# Mutating a nanobody against a winged helix protein

The surface this nanobody covers is built from the target's N-terminal loop and parts of several helices. It is rich in alanine, proline and other nonpolar residues, with acidic and polar side chains among them. The target is a winged helix DNA-binding domain-containing protein from Pseudonocardia.

Target sequence: MAEPPADARLVPLLLDPTRLRIATALVATDEADFGAVRDRVGLTDSALSTQLKALAAADLITSRREPTGTAGRTWIGLTPQGREQVGAHIMALREIGSDASPGGPGHA

Starting nanobody: QVQLQESGGGLVQAGGSLRLSCAASGTTVSDYAFGWYRQAPGKQREWVAGIYTKGKTEYADFVKGRFTISRDNAKNTVFLQMNSLKPEDTAVYYCNRIGGGSSTGGTPWGKGTQVTVSS

Backbone model:
Amino acid sequence: MAEPPADARLVPLLLDPTRLRIATALVATDEADFGAVRDRVGLTDSALSTQLKALAAADLITSRREPTGTAGRTWIGLTPQGREQVGAHIMALREIGSDASPGGPGHA
Amino acid sequence: QVQLQESGGGLVQAGGSLRLSCAASGTTVSDYAFGWYRQAPGKQREWVAGIYTKGKTEYADFVKGRFTISRDNAKNTVFLQMNSLKPEDTAVYYCNRIGGGSSTGGTPWGKGTQVTVSS
């Protein structure tokens, strides 16, 4: 019998808890404001910017800037492939976590 | 349906080099993130390296500078260049899509390719 495969649904970049929290904050919406994401995950501007660069380099997120008065506002969203990868990653984590629960695998 | 065929493994002395290939069909290697994984006897399969759709690469800590993942879109193939091989790199190596197959539990694994590094 072949051994069960490693879970390729897990995205190695998202194994970092901070990047996972950023990615999950973006799942529920088409776009989110930089400040809102920063506040939700509890980061400084520079720390969030660094994390967003890593996520953008992996093509998990995109951003756009729009002018607002004297300062622009930055909007962040998952790319189409990022949305699929984040979804698969979260589902895999939920299945792993549910192995220890009375309800068994499949709790979403 | 997605099929992945690994090749290029073999027996090599410590310090040597090998280049693994992952030929894909039923998927386009530039459309998904791809990774290399390995499994030594009695151990769980572990991630080794990944390449994302726009070409960003990422490596497990134990690799650090010794392996390079790449792809050739015309051949629909992902590669793993392995240099400075150590006996602890001995394993069956597999490729797979990273984060794909959302509703079906992922892409089926290929047979893998055996890498054996002698001291």

Every structure and every effect on binding described here comes from computation, not experiment. Numbering is sequential along each chain and follows no antibody scheme.

At the start, the binder's framework lies against the target's N-terminal stretch, CDR2 meets target L13 and A57 to D59, and CDR3 meets target A8, V11 and P12. Each candidate mutates the binder and is compared with the best design so far.

## K56L

The K56L variant, modelled in complex with the target, is seemingly a stronger binder. The CDR2 lysine rests against target A57, while leucine reaches both A57 and L13. Binder Y52 also gains contact with L13, and binder I98 gains a backbone hydrogen bond with target Q85. An uncharged side chain probably suits this nonpolar patch better. K56L is carried forward.

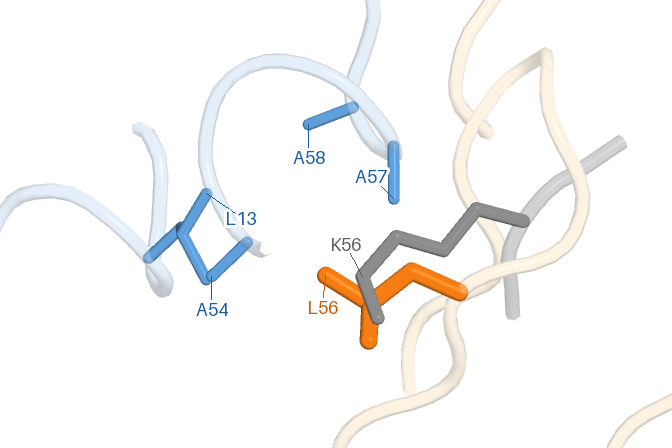
K56L near target L13, A57 and A58, with the old side chain gray, the new one orange and target residues blue. These views use one predicted model apiece and draw its polar contacts as dashes; the text follows the consensus of the predictions, so the two can differ.

## N96S

The predicted effect of N96S on binding is neutral. Asparagine and serine both only graze target A8, so shortening this CDR3 side chain apparently costs little. N96 stays.

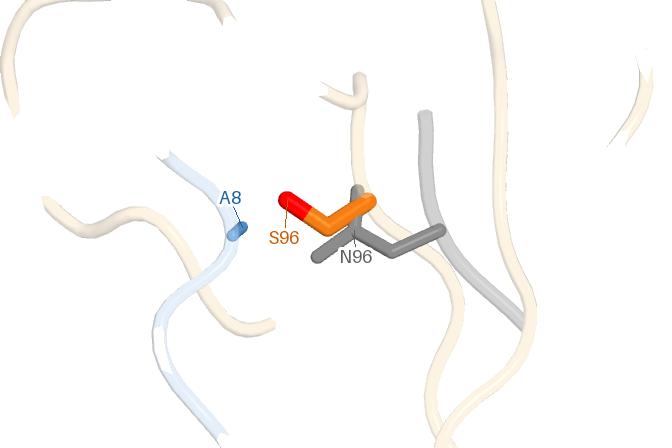
N96S beside target A8.

## Y52L

Y52L sends predicted binding sharply down against the best design so far. In CDR2, tyrosine lies against target L13 and A58 and hydrogen-bonds to the L13 backbone. The leucine variant cannot be placed reliably, which suggests that nonpolar character alone is not enough here.

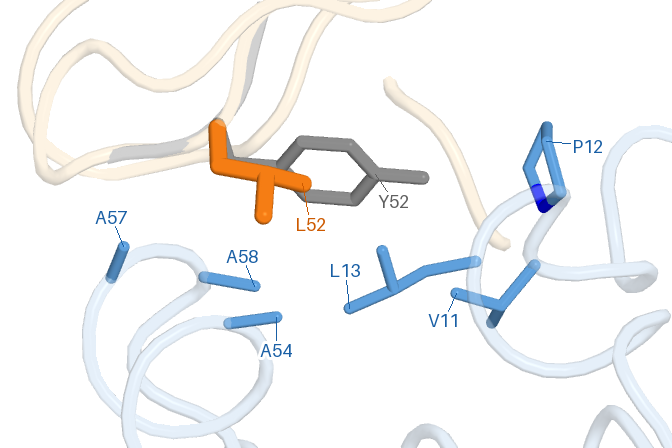
Y52L overlaid on the earlier pose, near target P12, L13 and A58.

## Y52S

For Y52S, the computed verdict on binding is strongly unfavorable, and the pose is again uncertain. Serine keeps a hydroxyl but is probably too short to reach the target L13 backbone or replace the ring's packing.

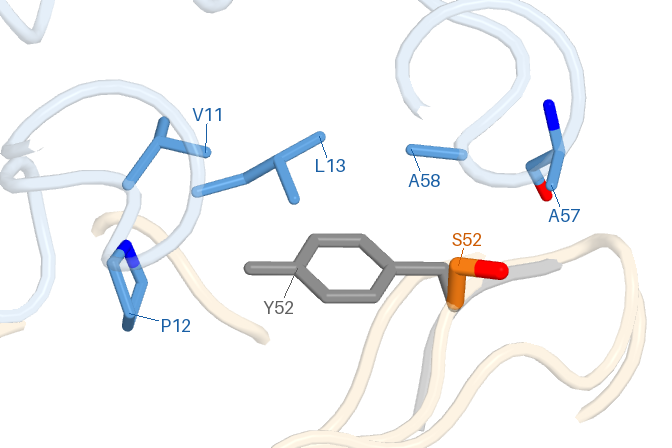
Y52S overlaid on the earlier pose, near target P12, L13 and A58.

## T53D

Modelled with the target, T53D appears to be a weaker binder. The CDR2 threonine only brushes target A58, D59 and Q81 in the best design so far. Aspartate presses against D59, and repulsion between the two negative charges likely outweighs the added contact.

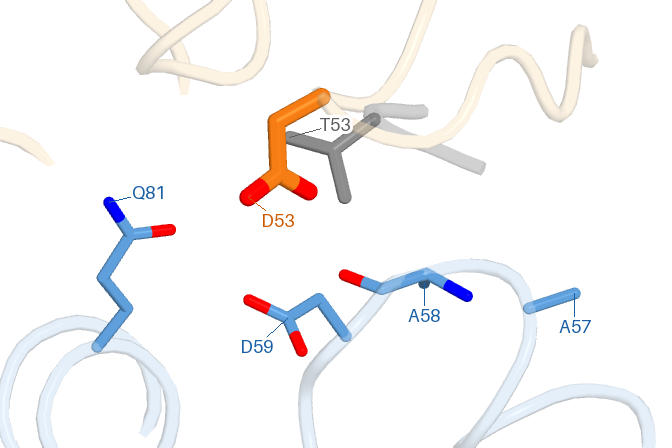
T53D near target A58, D59 and Q81.

## G99D

The expected effect of G99D on binding is negative. This CDR3 glycine forms a main-chain hydrogen bond with the backbone of target A8, and the variant has no dependable pose. Such a close approach may leave little room for a side chain.

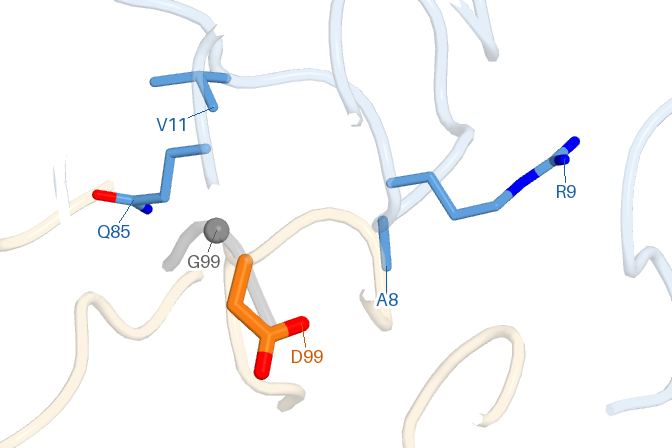
G99D near target A8, R9, V11 and Q85.

## Y52F/L56V/G99D

With Y52F/L56V/G99D, predicted binding falls steeply, and no trustworthy complex emerges. Phenylalanine lacks the hydroxyl for bonding to target L13, valine has less reach toward L13 and A57, and G99D is already unfavorable alone. Their shares of the loss cannot be separated.

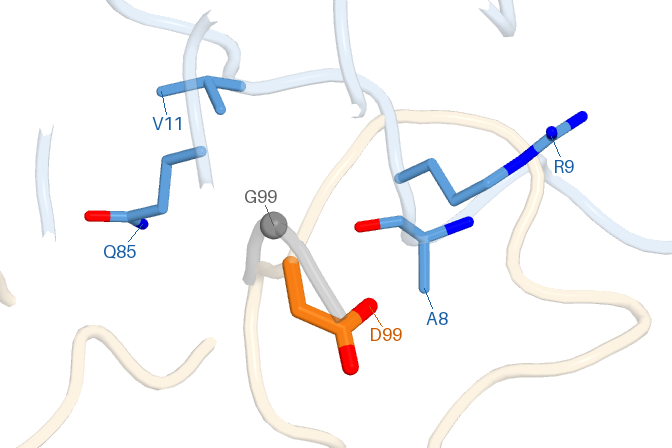
G99D from the triple mutant, overlaid on the earlier pose near target A8 and R9.

## Y52W/G99D/G100M

The computed verdict on Y52W/G99D/G100M is strongly unfavorable, with the binding mode unresolved. The mutations alter the ring against target L13, the glycine bonded to A8, and a second glycine that skims A8 and R9. With G99D present, the result says little about tryptophan or methionine individually.

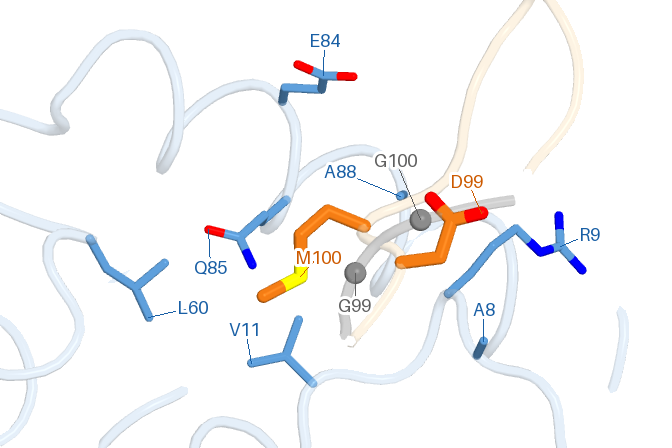
G99D and G100M overlaid on the earlier pose, near target A8, R9, E84 and Q85.

## S103P

In the model, S103P seems no different as a binder. Neither serine nor proline at this CDR3 position holds a lasting contact with the target, and the mutation is not kept.

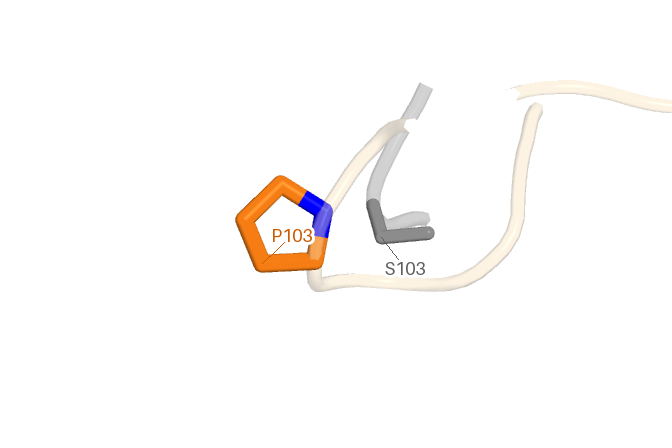
S103P, with no target residue close enough to draw.

## G99R

The predicted effect of G99R on binding is negative. Like aspartate, arginine replaces the glycine bonded to target A8 and leaves the pose in doubt. Since opposite charges both lose ground, added bulk or lost backbone flexibility is the likelier cause.

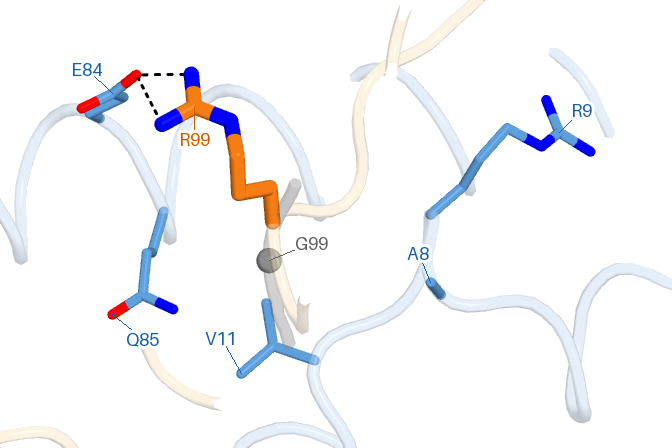
G99R near target A8, R9, E84 and Q85.

## D31K

D31K leaves predicted binding level with the best design so far. The CDR1 aspartate just grazes target Q81, and lysine finds no steady partner. Binder R45 gains a backbone hydrogen bond with target A6, without evident benefit. D31 stays.

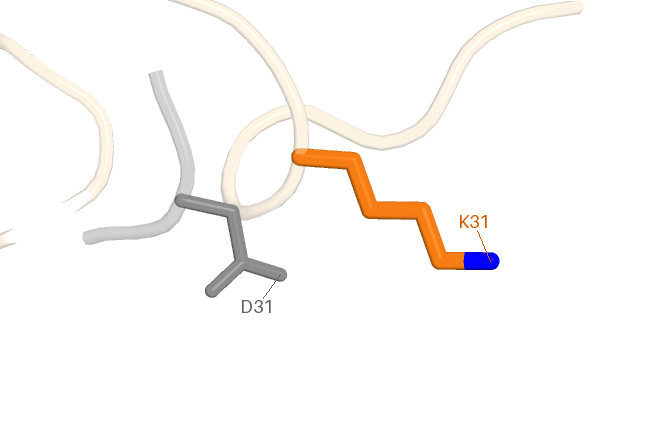
D31K, with no target residue close enough to draw.

## K54A/I98R/G100I

For K54A/I98R/G100I, the computed verdict is strongly unfavorable, and the variant cannot be positioned with confidence. Alanine cannot keep the salt bridge from binder K54 to target D59. Arginine brings charge where binder I98 meets nonpolar target V11 and P12, and isoleucine adds bulk near target A8 and R9. Any of these could contribute.

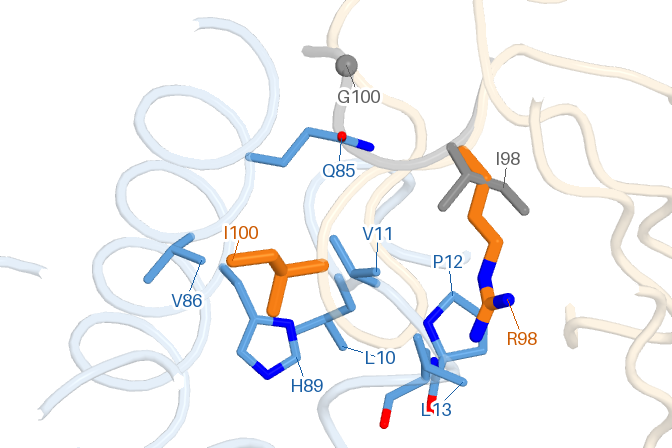
I98R and G100I overlaid on the earlier pose, near target V11, P12 and Q85.

## Y52R

The modelled Y52R variant looks like a much weaker binder and has no reliable pose. Arginine is long and can donate hydrogen bonds, but its charged, flexible side chain probably substitutes poorly for a ring against target L13 and A58.

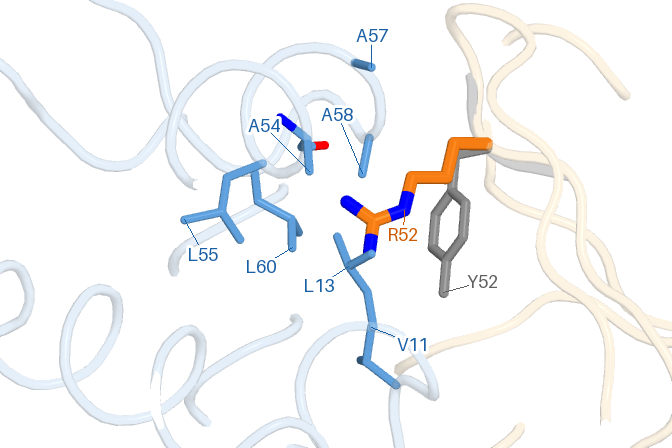
Y52R overlaid on the earlier pose, near target V11, L13 and A58.

## E58Y/I98M/G100D

The expected effect of E58Y/I98M/G100D on binding is negative. Binder E58 touches target L13 and hydrogen-bonds to its backbone, whereas tyrosine lies against P12. Methionine keeps the contact of binder I98 with P12 but loses V11 and the Q85 bond. Aspartate sits near the like charge of target E84.

Elsewhere, binder L56 loses target A57, while binder R45 gains a backbone bond with target A6. No single mutation can be blamed.

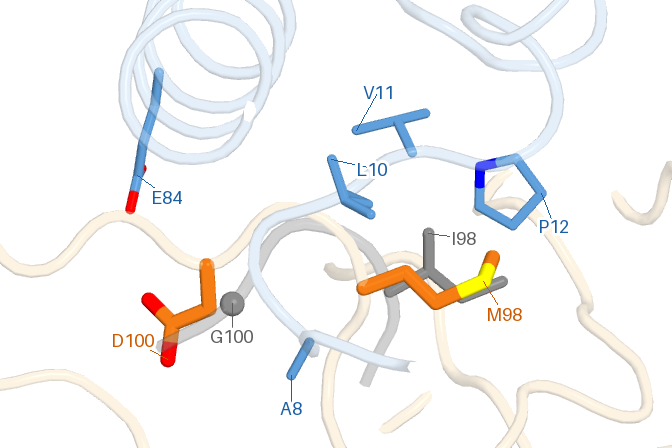
I98M and G100D near target V11, P12 and E84.

## Y52T

Y52T takes predicted binding far below the best design so far, leaving the pose uncertain. Like serine, threonine offers a hydroxyl but presumably lacks the reach and broad face to cover target L13 and A58.

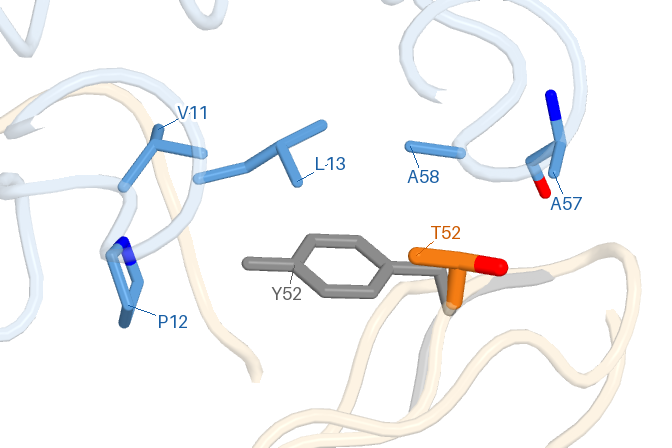
Y52T overlaid on the earlier pose, near target P12, L13 and A58.

## Y52W/S102T/S103T

For Y52W/S102T/S103T, the computed verdict is favorable. Tryptophan gives up the bond to the target L13 backbone but keeps contact with L13 and A58, adds P12 and hydrogen-bonds to Q85. In CDR3, where neither serine had a steady contact, T102 brushes target R9 and T103 rests against it. Binder I98 loses P12 and its Q85 bond.

The larger ring plausibly helps, although the threonines may too. Its earlier poor showing may reflect the accompanying G99D and G100M. All three new mutations are carried forward.

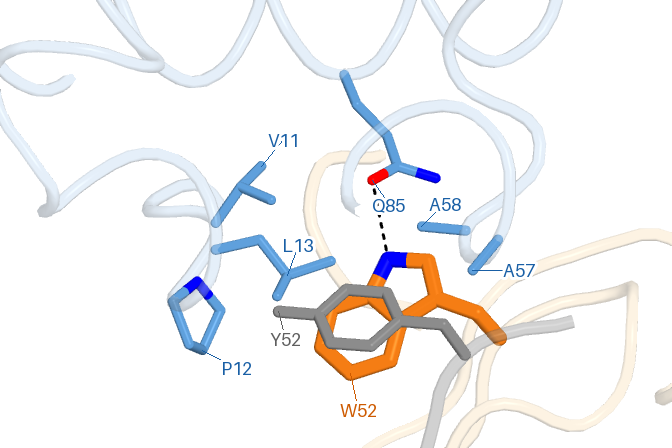
Y52W near target P12, L13, A58 and Q85.

## A33S

Modelled with the target, A33S appears to be a weaker binder. The CDR1 alanine lightly touches target Q85, and serine hydrogen-bonds to it. The contacts do not explain the loss, though a new hydrogen bond need not repay the cost of taking polar groups out of water.

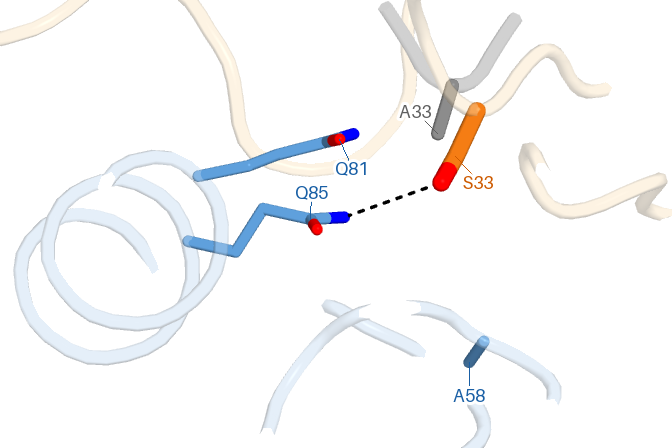
A33S near target A58, Q81 and Q85.

## G100V

The predicted effect of G100V on binding is strongly positive. Valine, like glycine, only skims target R9, E84 and A88, so its own contacts do not explain the gain. Elsewhere, binder W47 gains contact with target P4, and binder T53 with Q81. Valine may restrict CDR3 and help the whole binder settle. G100V is carried forward.

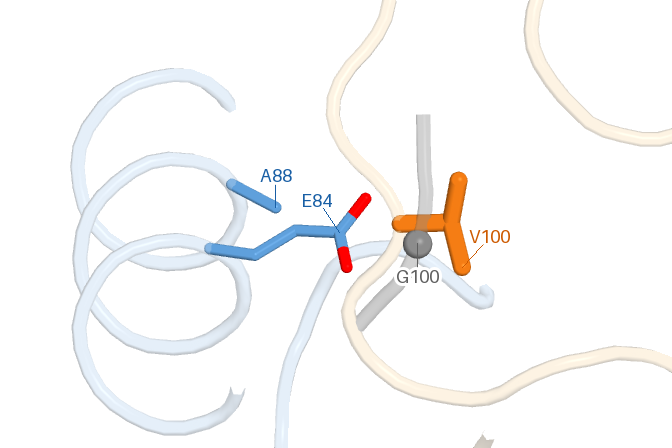
G100V near target E84 and A88.

## R97I

R97I lowers predicted binding relative to the best design so far. Both side chains make only glancing contact with target A8. Binder V100 gains contact with target E84 while binder W47 loses P4, which suggests an indirect effect through a shift in CDR3. R97 stays.

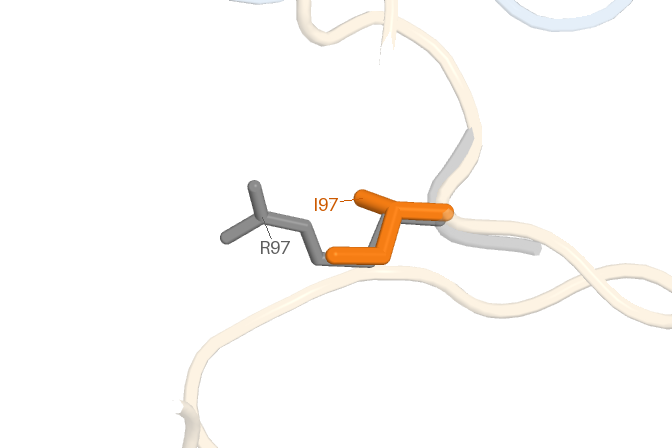
R97I, with no target residue close enough to draw.

## The resulting design

The best design overall carries Y52W/K56L/G100V/S102T/S103T. It has a confidently modelled interface and is predicted to bind far better than the starting nanobody.

Final sequence: QVQLQESGGGLVQAGGSLRLSCAASGTTVSDYAFGWYRQAPGKQREWVAGIWTKGLTEYADFVKGRFTISRDNAKNTVFLQMNSLKPEDTAVYYCNRIGVGTTTGGTPWGKGTQVTVSS

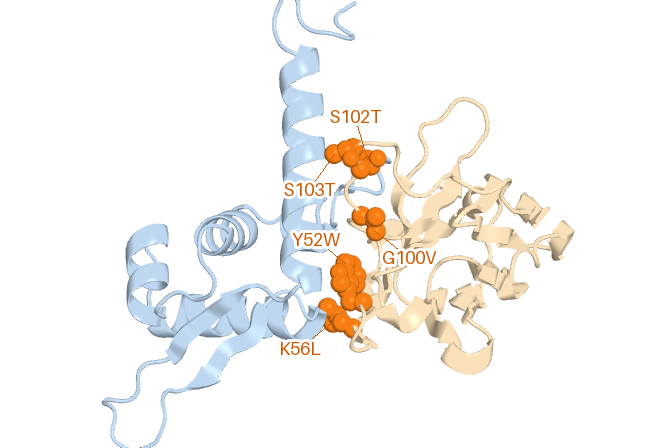
The final complex, with the target pale blue, the binder pale orange and side chains that differ from the start as orange spheres.

## What this target wants from a binder

The predictions favor nonpolar cover for target P12, L13, A57 and A58. Binder position 52 does best with a large aromatic side chain that can also hydrogen-bond, and position 56 prefers leucine to lysine. Beside target D59, the favored design keeps a hydrogen bond from binder T53 and a salt bridge from K54.

Along the target's N-terminal stretch, the models favor binder G99 for its backbone bond with A8, and they retain I98 against V11. Framework residues Y37, R45, W47 and W109 complete this side of the interface. Valine is clearly preferred to glycine at binder position 100, perhaps for loop shape.

The predictions argue against small, aliphatic or charged replacements at binder position 52, charged side chains at 99, and an acid facing target D59 or, less certainly, E84. They also favor keeping binder A33 and R97, even though both barely contact the target.